# Shaping an antibody against a plasmid stabilization protein

The target was a plasmid stabilization protein from Campylobacterales: MKIVYEEHFVKSLKNILSYIALDKKSAAKTFKSKLITHIGQIPNNPKMYKKSFYSNDETYRDMAFQGYTVTYKIEQTEIKILEIFKWQDK

The starting binder was an antibody Fv: VH: EVQLVQSGAEVKKPGASVKVSCKASGYTLTSYAIHWVRQAPGQGLEWIGGINPKFDGTKYRQKFQGRVTMTADTSTSTVYMELSSLRSEDTAVYYCARDRRLASKSDYYSAFDVWGQGTLVTVSS VL: DVQVTQSPSSLSASVGDRVTITCRSSQSLDEWSIYDQFSWYLHKPGKAPQLLIYEIDDRASGVPDRFSGSGSGTDFTLTISSLQPEDFATYYCMQVRVGLATFGQGTKVEIK

Folding the sequences together gives this model.
Amino acid sequence: MKIVYEEHFVKSLKNILSYIALDKKSAAKTFKSKLITHIGQIPNNPKMYKKSFYSNDETYRDMAFQGYTVTYKIEQTEIKILEIFKWQDK
Amino acid sequence: EVQLVQSGAEVKKPGASVKVSCKASGYTLTSYAIHWVRQAPGQGLEWIGGINPKFDGTKYRQKFQGRVTMTADTSTSTVYMELSSLRSEDTAVYYCARDRRLASKSDYYSAFDVWGQGTLVTVSS
Amino acid sequence: DVQVTQSPSSLSASVGDRVTITCRSSQSLDEWSIYDQFSWYLHKPGKAPQLLIYEIDDRASGVPDRFSGSGSGTDFTLTISSLQPEDFATYYCMQVRVGLATFGQGTKVEIK
């Protein structure tokens, strides 16, 4: 399985990183690096995270990461990374 | 240790093709993209393109589109670059290099952290 | 197509000198997009290129502290704080934008 980053995720991540960087640029880089590493593990066990709270479809999953939620969809040949947001803001 | 080992030097005539191999060891080939970069005599580095071995995805610089083909053989942990319709200006040292970022479908490239030793391709009439 | 211009094309310096090399890109880099990246390489004749700096200002493993990167937008800088004998080489910057990598034309650093 391969990872596909959807446009909403890319834009949301950019905004989150820009916000963190206002406080500490190195923290933003660490966040990005650790997040991408965690996402990279998903194809090894696509169902390792909980079924999405925000969808009735069991192929939608939520990965918790440092107070954020990453929603992804399991498809036949790929993992689509759909969105990232703060849990409390949804 | 992570290594990329390339095939030996090649001498070709104009109009021929060349196929350079790049064998990966010390890691799983499909985990990272492989790039090809060349340096002609007296010139700078020039990116040719890249291949994502896991997804068979390729991206080529427009100037090479139609003349270059990159392929991967995961069973031998080897990537190939074939350049056709050779001209004298294709004389260069050709390098393969590994992207530091884990491979993804969207060709998200970062920087080239591991390099092959280079392969001299000479095109002479 | 992105164009990346390095300056100077060459320079002469002595051991211990502070050296600054700049790159200017024809297209602004979006620092926090996963599609955009900027890196620096060292290249000596007869050897493979070596990664020095990735993500604008992060040193690659084993790269000495005298090397540093900075920049934003269209302007990027490599600084060598105290030039050493092993640092005489040609230096290249590289910008990645939407899956396309573009090198600057290079800066040759020579001993004075």

The site combined a stretch at the target's N terminus, Met1 to Tyr5, with a helical surface carrying hydrophobic side chains and several lysines. Below, HC and LC mark the binder's heavy and light chains, each numbered sequentially rather than by an antibody scheme. Every structure and effect on binding described here came from computation, not experiment.

## Candidate 1

HC Lys105Tyr with LC Trp32Asn/Ser33Asp yielded a binder predicted to grip about as firmly as the start, which served as the first working design. The edits removed a positive charge from CDR-H3 and made CDR-L1 more polar. Neither molecule could be placed reliably on the target, so contacts offered no explanation, and the edits were dropped.

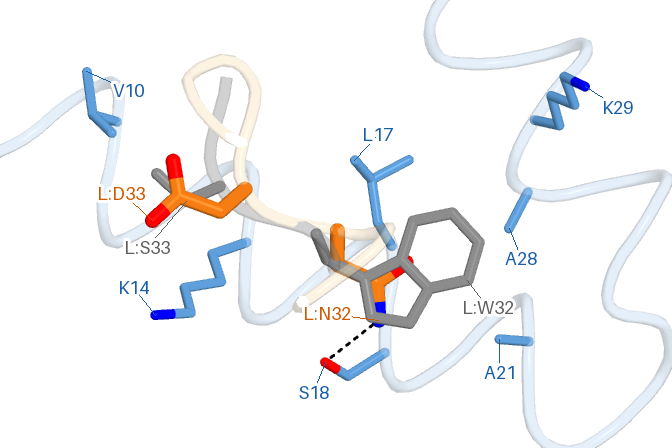
LC Trp32Asn/Ser33Asp near target Val10, Lys14 and Leu17, with old side chains in gray, new ones in orange and target residues in blue. The close-ups each come from a single predicted structure, whose polar contacts are dashed; the text follows the consensus of the predictions, so the two can differ.

## Candidate 2

Here HC Phe55Trp with LC Trp32Tyr/Ser33Val lowered predicted binding. An aromatic side chain grew in CDR-H2, while one in CDR-L1 shrank and its neighbor lost a hydroxyl. The binding geometry remained uncertain, and the start stayed the working design.

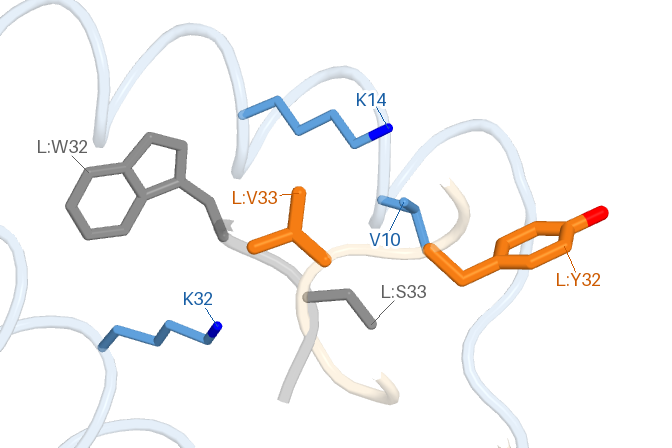
LC Trp32Tyr/Ser33Val with target Val10, Lys14 and Lys32, the old binder overlaid on the new pose.

## Candidate 3

With HC Ser106Tyr and LC Asp58Pro, the binder was expected to grip worse. CDR-H3 gained a bulky ring, and CDR-L2 traded an acid for proline, which restricts the backbone. Either could have been costly, but no dependable model showed how. Both were set aside.

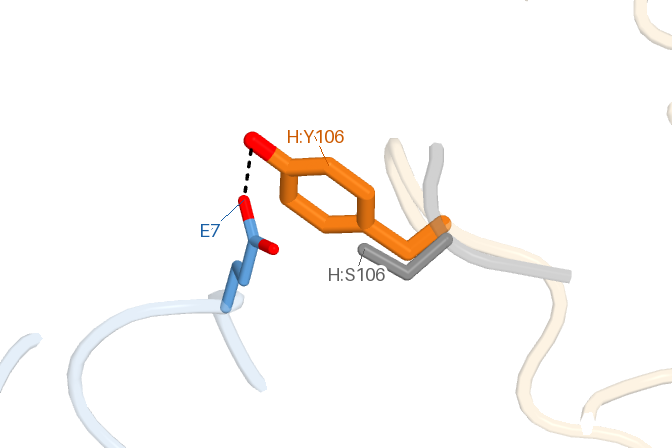
HC Ser106Tyr with target Glu7, the old binder superimposed on the new pose.

## Candidate 4

The computed outcome for HC Ser106Gly/Tyr108Pro with LC Trp32Tyr was a loss against the working design. Glycine loosens a backbone and proline constrains it, so CDR-H3 may have changed shape while CDR-L1 lost ring area. The structures were too uncertain to confirm this, and nothing was kept.

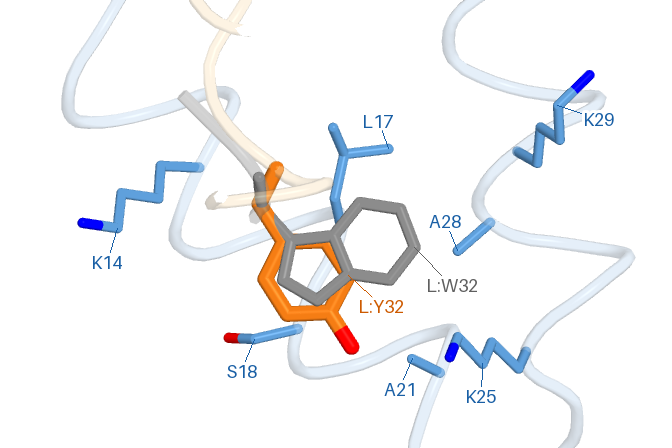
LC Trp32Tyr among target Lys14, Leu17, Ala21 and Ala28.

## Candidate 5

LC Glu31Met/Ser33Thr/Asp57Asn gave a binder modelled to hold less firmly than the working design. The edits added a methyl group at position 33 and removed an acid from each of CDR-L1 and CDR-L2. Losing negative charge may suit a lysine-rich site poorly, though no trustworthy contacts were available to check. The original residues stayed.

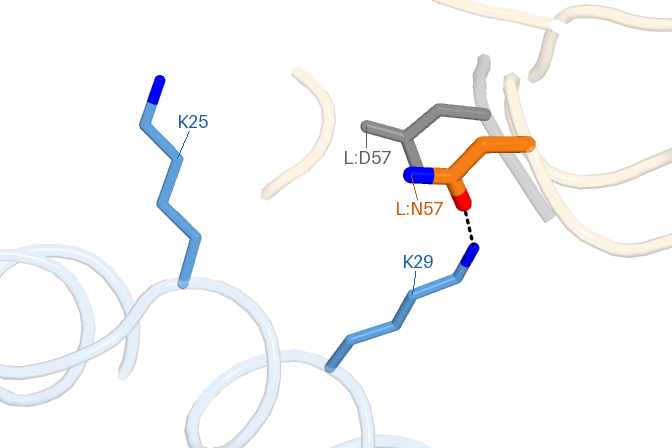
LC Asp57Asn beside target Lys25 and Lys29.

## Candidate 6

HC Phe55Trp with LC Ile34Gln/Asp58Gln reduced computed binding. The CDR-H2 ring grew, and neutral, polar glutamine replaced both a hydrophobic residue in CDR-L1 and an acid in CDR-L2. With the docking unresolved, the cause remained open, and the candidate was discarded.

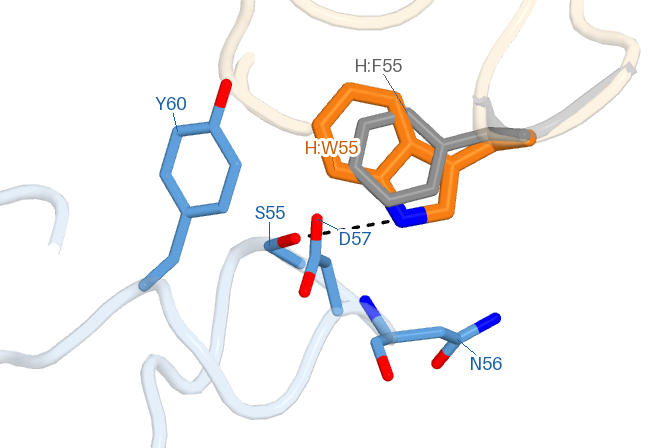
HC Phe55Trp with target Ser55, Asn56, Asp57 and Tyr60, the old binder overlaid on the new pose.

## Candidate 7

With HC Tyr108Phe and LC Glu31Arg, the predicted grip was worse. CDR-H3 lost a hydroxyl, and a CDR-L1 charge flipped from negative to positive. Repulsion from target lysines was plausible, but only an inference without a settled structure. Neither edit was retained.

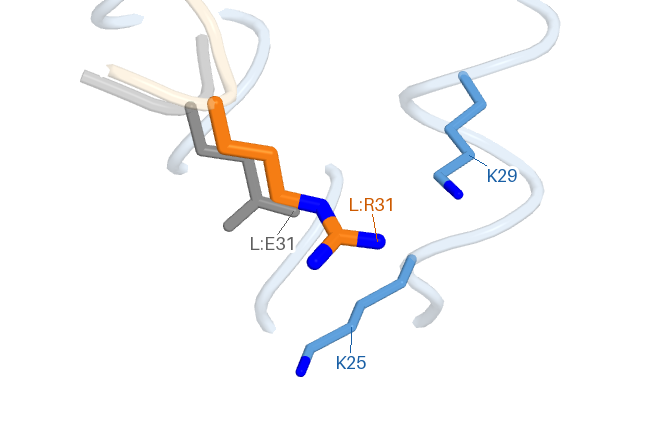
LC Glu31Arg near target Lys25 and Lys29.

## Candidate 8

For HC Phe55Ile/Leu102Ile with LC Asp58Glu, the modelled result was a loss. Charge was preserved, but CDR-H2 lost a ring, a CDR-H3 side chain branched differently and the CDR-L2 acid lengthened. The models could not say which change in shape mattered, and the working design stood.

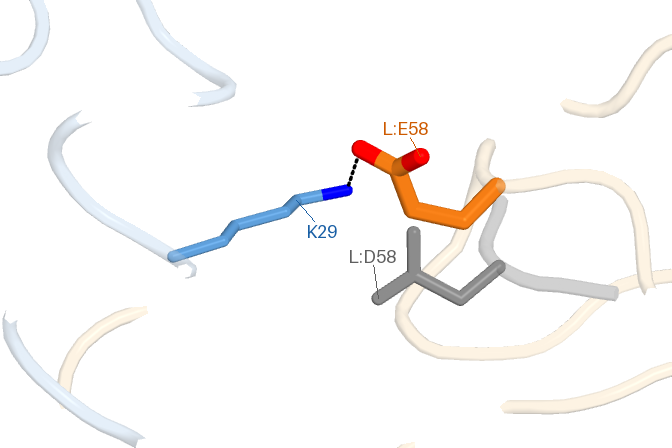
LC Asp58Glu beside target Lys29.

## Candidate 9

HC Tyr108Leu with LC Trp32Glu/Ile34Trp produced a binder expected to grip less firmly than the working design. CDR-H3 gave up an aromatic ring, while CDR-L1 gained an acid and had its tryptophan moved two places along. No reliable interface emerged to explain the result, and the edits were left behind.

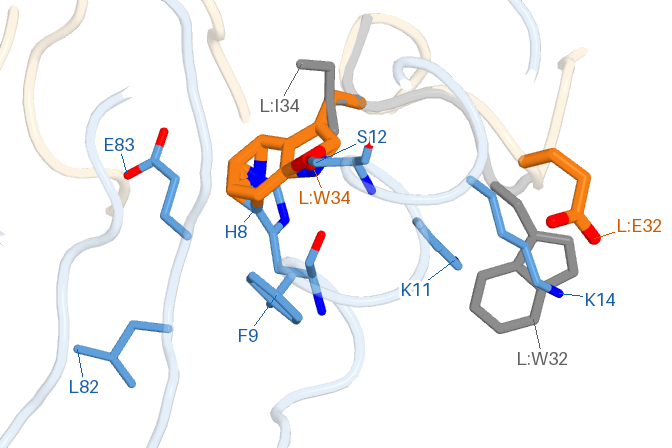
LC Trp32Glu/Ile34Trp with target His8, Phe9, Lys11 and Lys14, the old binder superimposed on the new pose.

## Candidate 10

Here HC Gly57Asp/Ser104Leu raised predicted binding, and the candidate became the working design. Unlike the start, it had a well-defined position on the target. HC Asp57 in CDR-H2 formed a salt bridge with target Lys2. HC Leu104 in CDR-H3 rested against target Ile3 and Gly40, and its backbone hydrogen-bonded to that of Ile3.

Glycine offers no charge and serine little hydrophobic surface, so the replacements probably helped anchor the heavy chain on the target's N-terminal strand. Because they arrived together, neither could take sole credit.

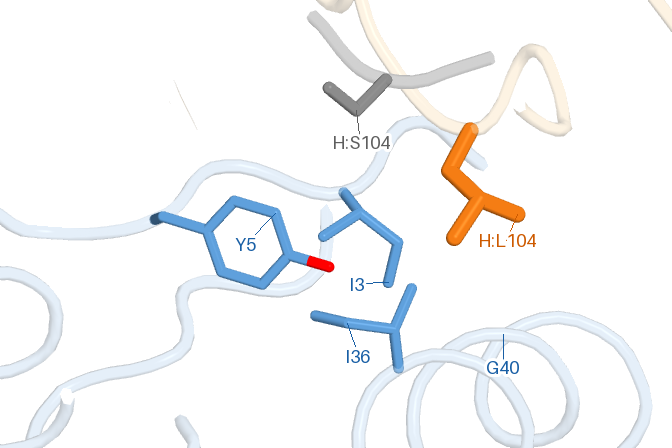
HC Ser104Leu among target Ile3, Tyr5, Ile36 and Gly40.

## Candidate 11

With HC Leu104Tyr/Tyr108Pro and LC Trp32Tyr, the binder was computed to grip worse. In the working design, HC Leu104 met target Ile3 and Gly40, and HC Tyr108 touched target Tyr5. LC Trp32 spread across target Lys14, Leu17, Ser18, Ala21, Lys25, Ala28 and Lys29.

The candidate could no longer be placed with confidence. Disturbed packing at any of these spots might have been responsible, and the edits were dropped.

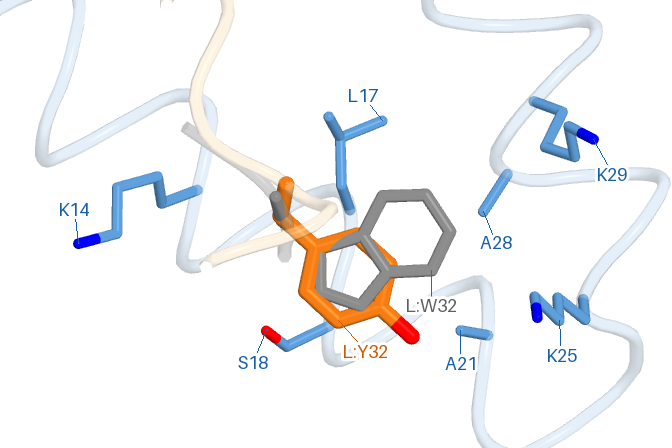
LC Trp32Tyr with target Leu17, Ser18, Ala21, Lys25 and Ala28.

## Candidate 12

The predicted outcome for HC Phe55Tyr with LC Tyr35Phe was a wash. HC Tyr55 kept phenylalanine's contacts with target Met1 and Lys2 and added a hydrogen bond to the Met1 backbone. In CDR-L1, either ring at position 35 touched target Val10.

Elsewhere, HC Leu104 lost its backbone bond to target Ile3, HC Tyr108 its packing against target Tyr5, and LC Asp58 its packing against target Lys29. The gain and losses may have cancelled, and the working design was unchanged.

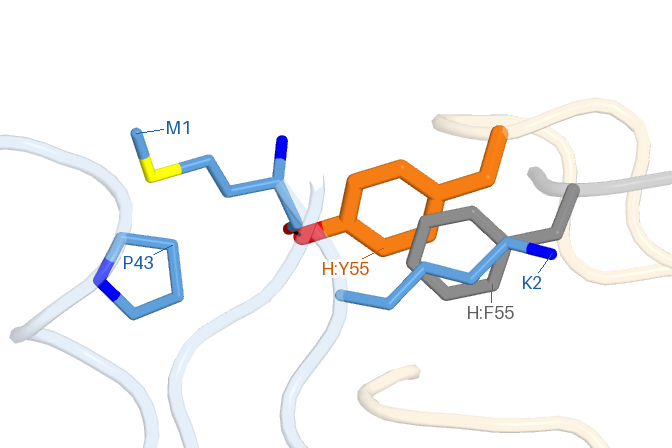
HC Phe55Tyr near target Met1, Lys2 and Pro43.

## Candidate 13

HC Phe55Ala with LC Trp32Asp yielded a binder predicted to grip far less firmly than the working design. One lost ring had covered target Met1 and Lys2, the other the helical patch around target Leu17 and Ala21. Alanine and aspartate were probably too small to replace that packing, and no clear binding mode remained. Both rings stayed in the working design.

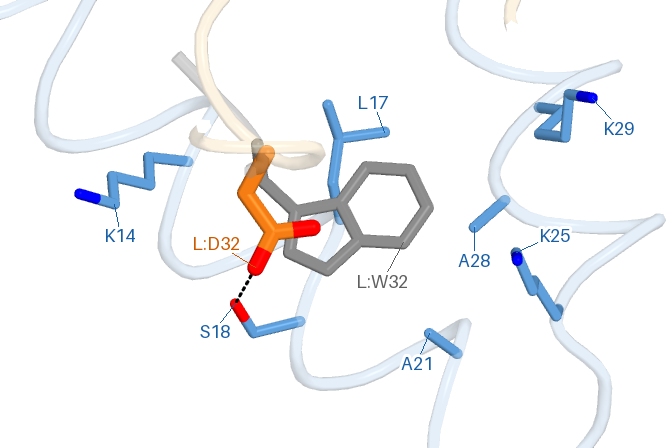
LC Trp32Asp among target Lys14, Leu17, Ala21 and Lys29.

## Candidate 14

Here HC Asp57Thr/Ser106Arg sharply lowered computed binding and was rejected. Threonine could not keep the salt bridge to target Lys2, and positively charged arginine replaced a serine that had only grazed the same lysine. Attraction may have turned into repulsion, although the new complex was too uncertain to show it.

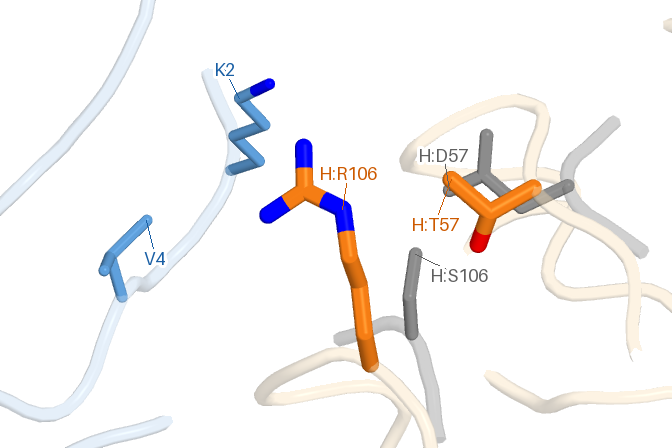
HC Asp57Thr/Ser106Arg beside target Lys2 and Val4.

## Candidate 15

With HC Lys105Ser/Tyr108Phe and LC Ile34Leu, the binder was expected to grip far better, and all three edits were carried forward. HC Lys105 had leaned on target Ile3 and Tyr5. Serine kept the Tyr5 contact and hydrogen-bonded to the Ile3 backbone, while neighboring HC Ser106 gained a hydrogen bond to target Lys2.

HC Phe108 and LC Leu34 both retained their predecessors' contact with target Tyr5 and added Ile36, and the leucine also reached target Leu13 and Lys32. Better bonding along the strand and fuller hydrophobic packing likely contributed, but the edits were not tested separately.

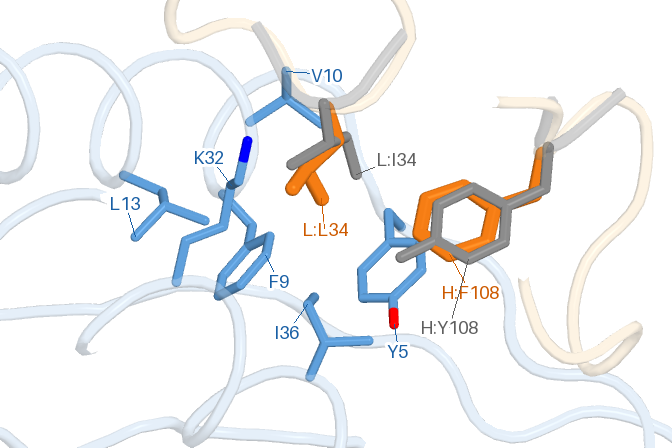
LC Ile34Leu and HC Tyr108Phe with target Tyr5, Leu13, Lys32 and Ile36.

## Candidate 16

Against the working design, the modelled outcome for HC Phe108Tyr with LC Ser33Asp/Val98Arg was a gain, and the edits were kept. In CDR-L3, Val98 had made no lasting contact, whereas the long, basic Arg98 formed a salt bridge with target Glu7. LC Asp33, like the serine before it, only brushed target Val10 and Lys14.

Restored HC Tyr108 held on to target Tyr5 but lost Ile36, and LC Tyr35 picked up contact with target Val10. The salt bridge was the likeliest source of improvement, though no candidate isolated it.

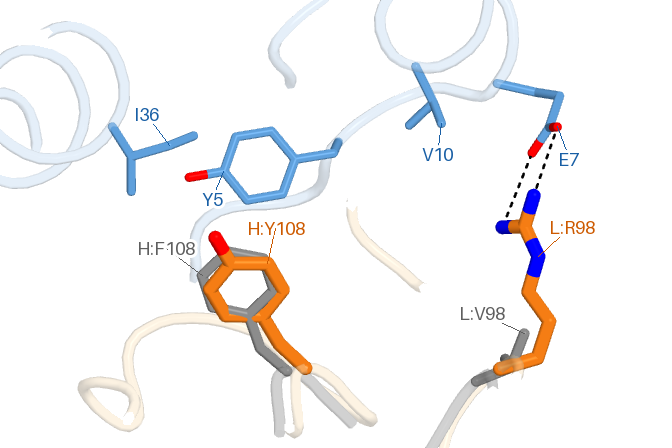
HC Phe108Tyr and LC Val98Arg with target Tyr5, Glu7, Val10 and Ile36.

## The final design

Candidate 16 ranked best overall, with predicted binding far above the start's and a confidently modelled interface. It differed from the start by HC Gly57Asp/Ser104Leu/Lys105Ser and LC Ser33Asp/Ile34Leu/Val98Arg.

Its sequence was: VH: EVQLVQSGAEVKKPGASVKVSCKASGYTLTSYAIHWVRQAPGQGLEWIGGINPKFDDTKYRQKFQGRVTMTADTSTSTVYMELSSLRSEDTAVYYCARDRRLALSSDYYSAFDVWGQGTLVTVSS VL: DVQVTQSPSSLSASVGDRVTITCRSSQSLDEWDLYDQFSWYLHKPGKAPQLLIYEIDDRASGVPDRFSGSGSGTDFTLTISSLQPEDFATYYCMQVRRGLATFGQGTKVEIK

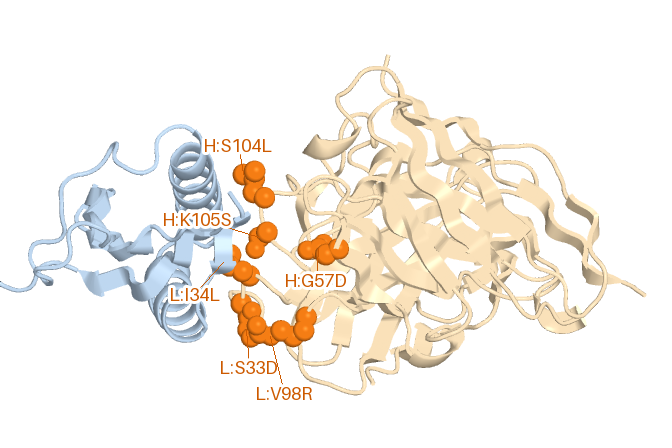
The final complex, with the target in pale blue, the binder in pale orange and side chains that differ from the start as orange spheres.

## What this target wants

Along the target's N terminus, the predictions favored an aromatic ring at HC 55 over Met1 and an acid at HC 57 facing Lys2. They also favored leucine at HC 104 against target Ile3, and small hydrogen-bonding serines at HC 105 and 106.

Around target Tyr5 and the helices, the models preferred hydrophobic cover: tyrosine or phenylalanine at HC 108 and LC 35, leucine at LC 34 and a broad tryptophan at LC 32. Complementary charges surrounded this packing. LC Asp30, Glu31, Glu55, Asp57 and Asp58 paired with the target's lysines at 14, 25, 29 and 32, while LC Arg98 met target Glu7.

The predictions argued against stripping those acids, adding positive charge near target Lys2, putting proline into the contacting loops, or cutting down HC Phe55 and LC Trp32 together. Every candidate combined edits, so these patterns are better supported than a verdict on any single residue.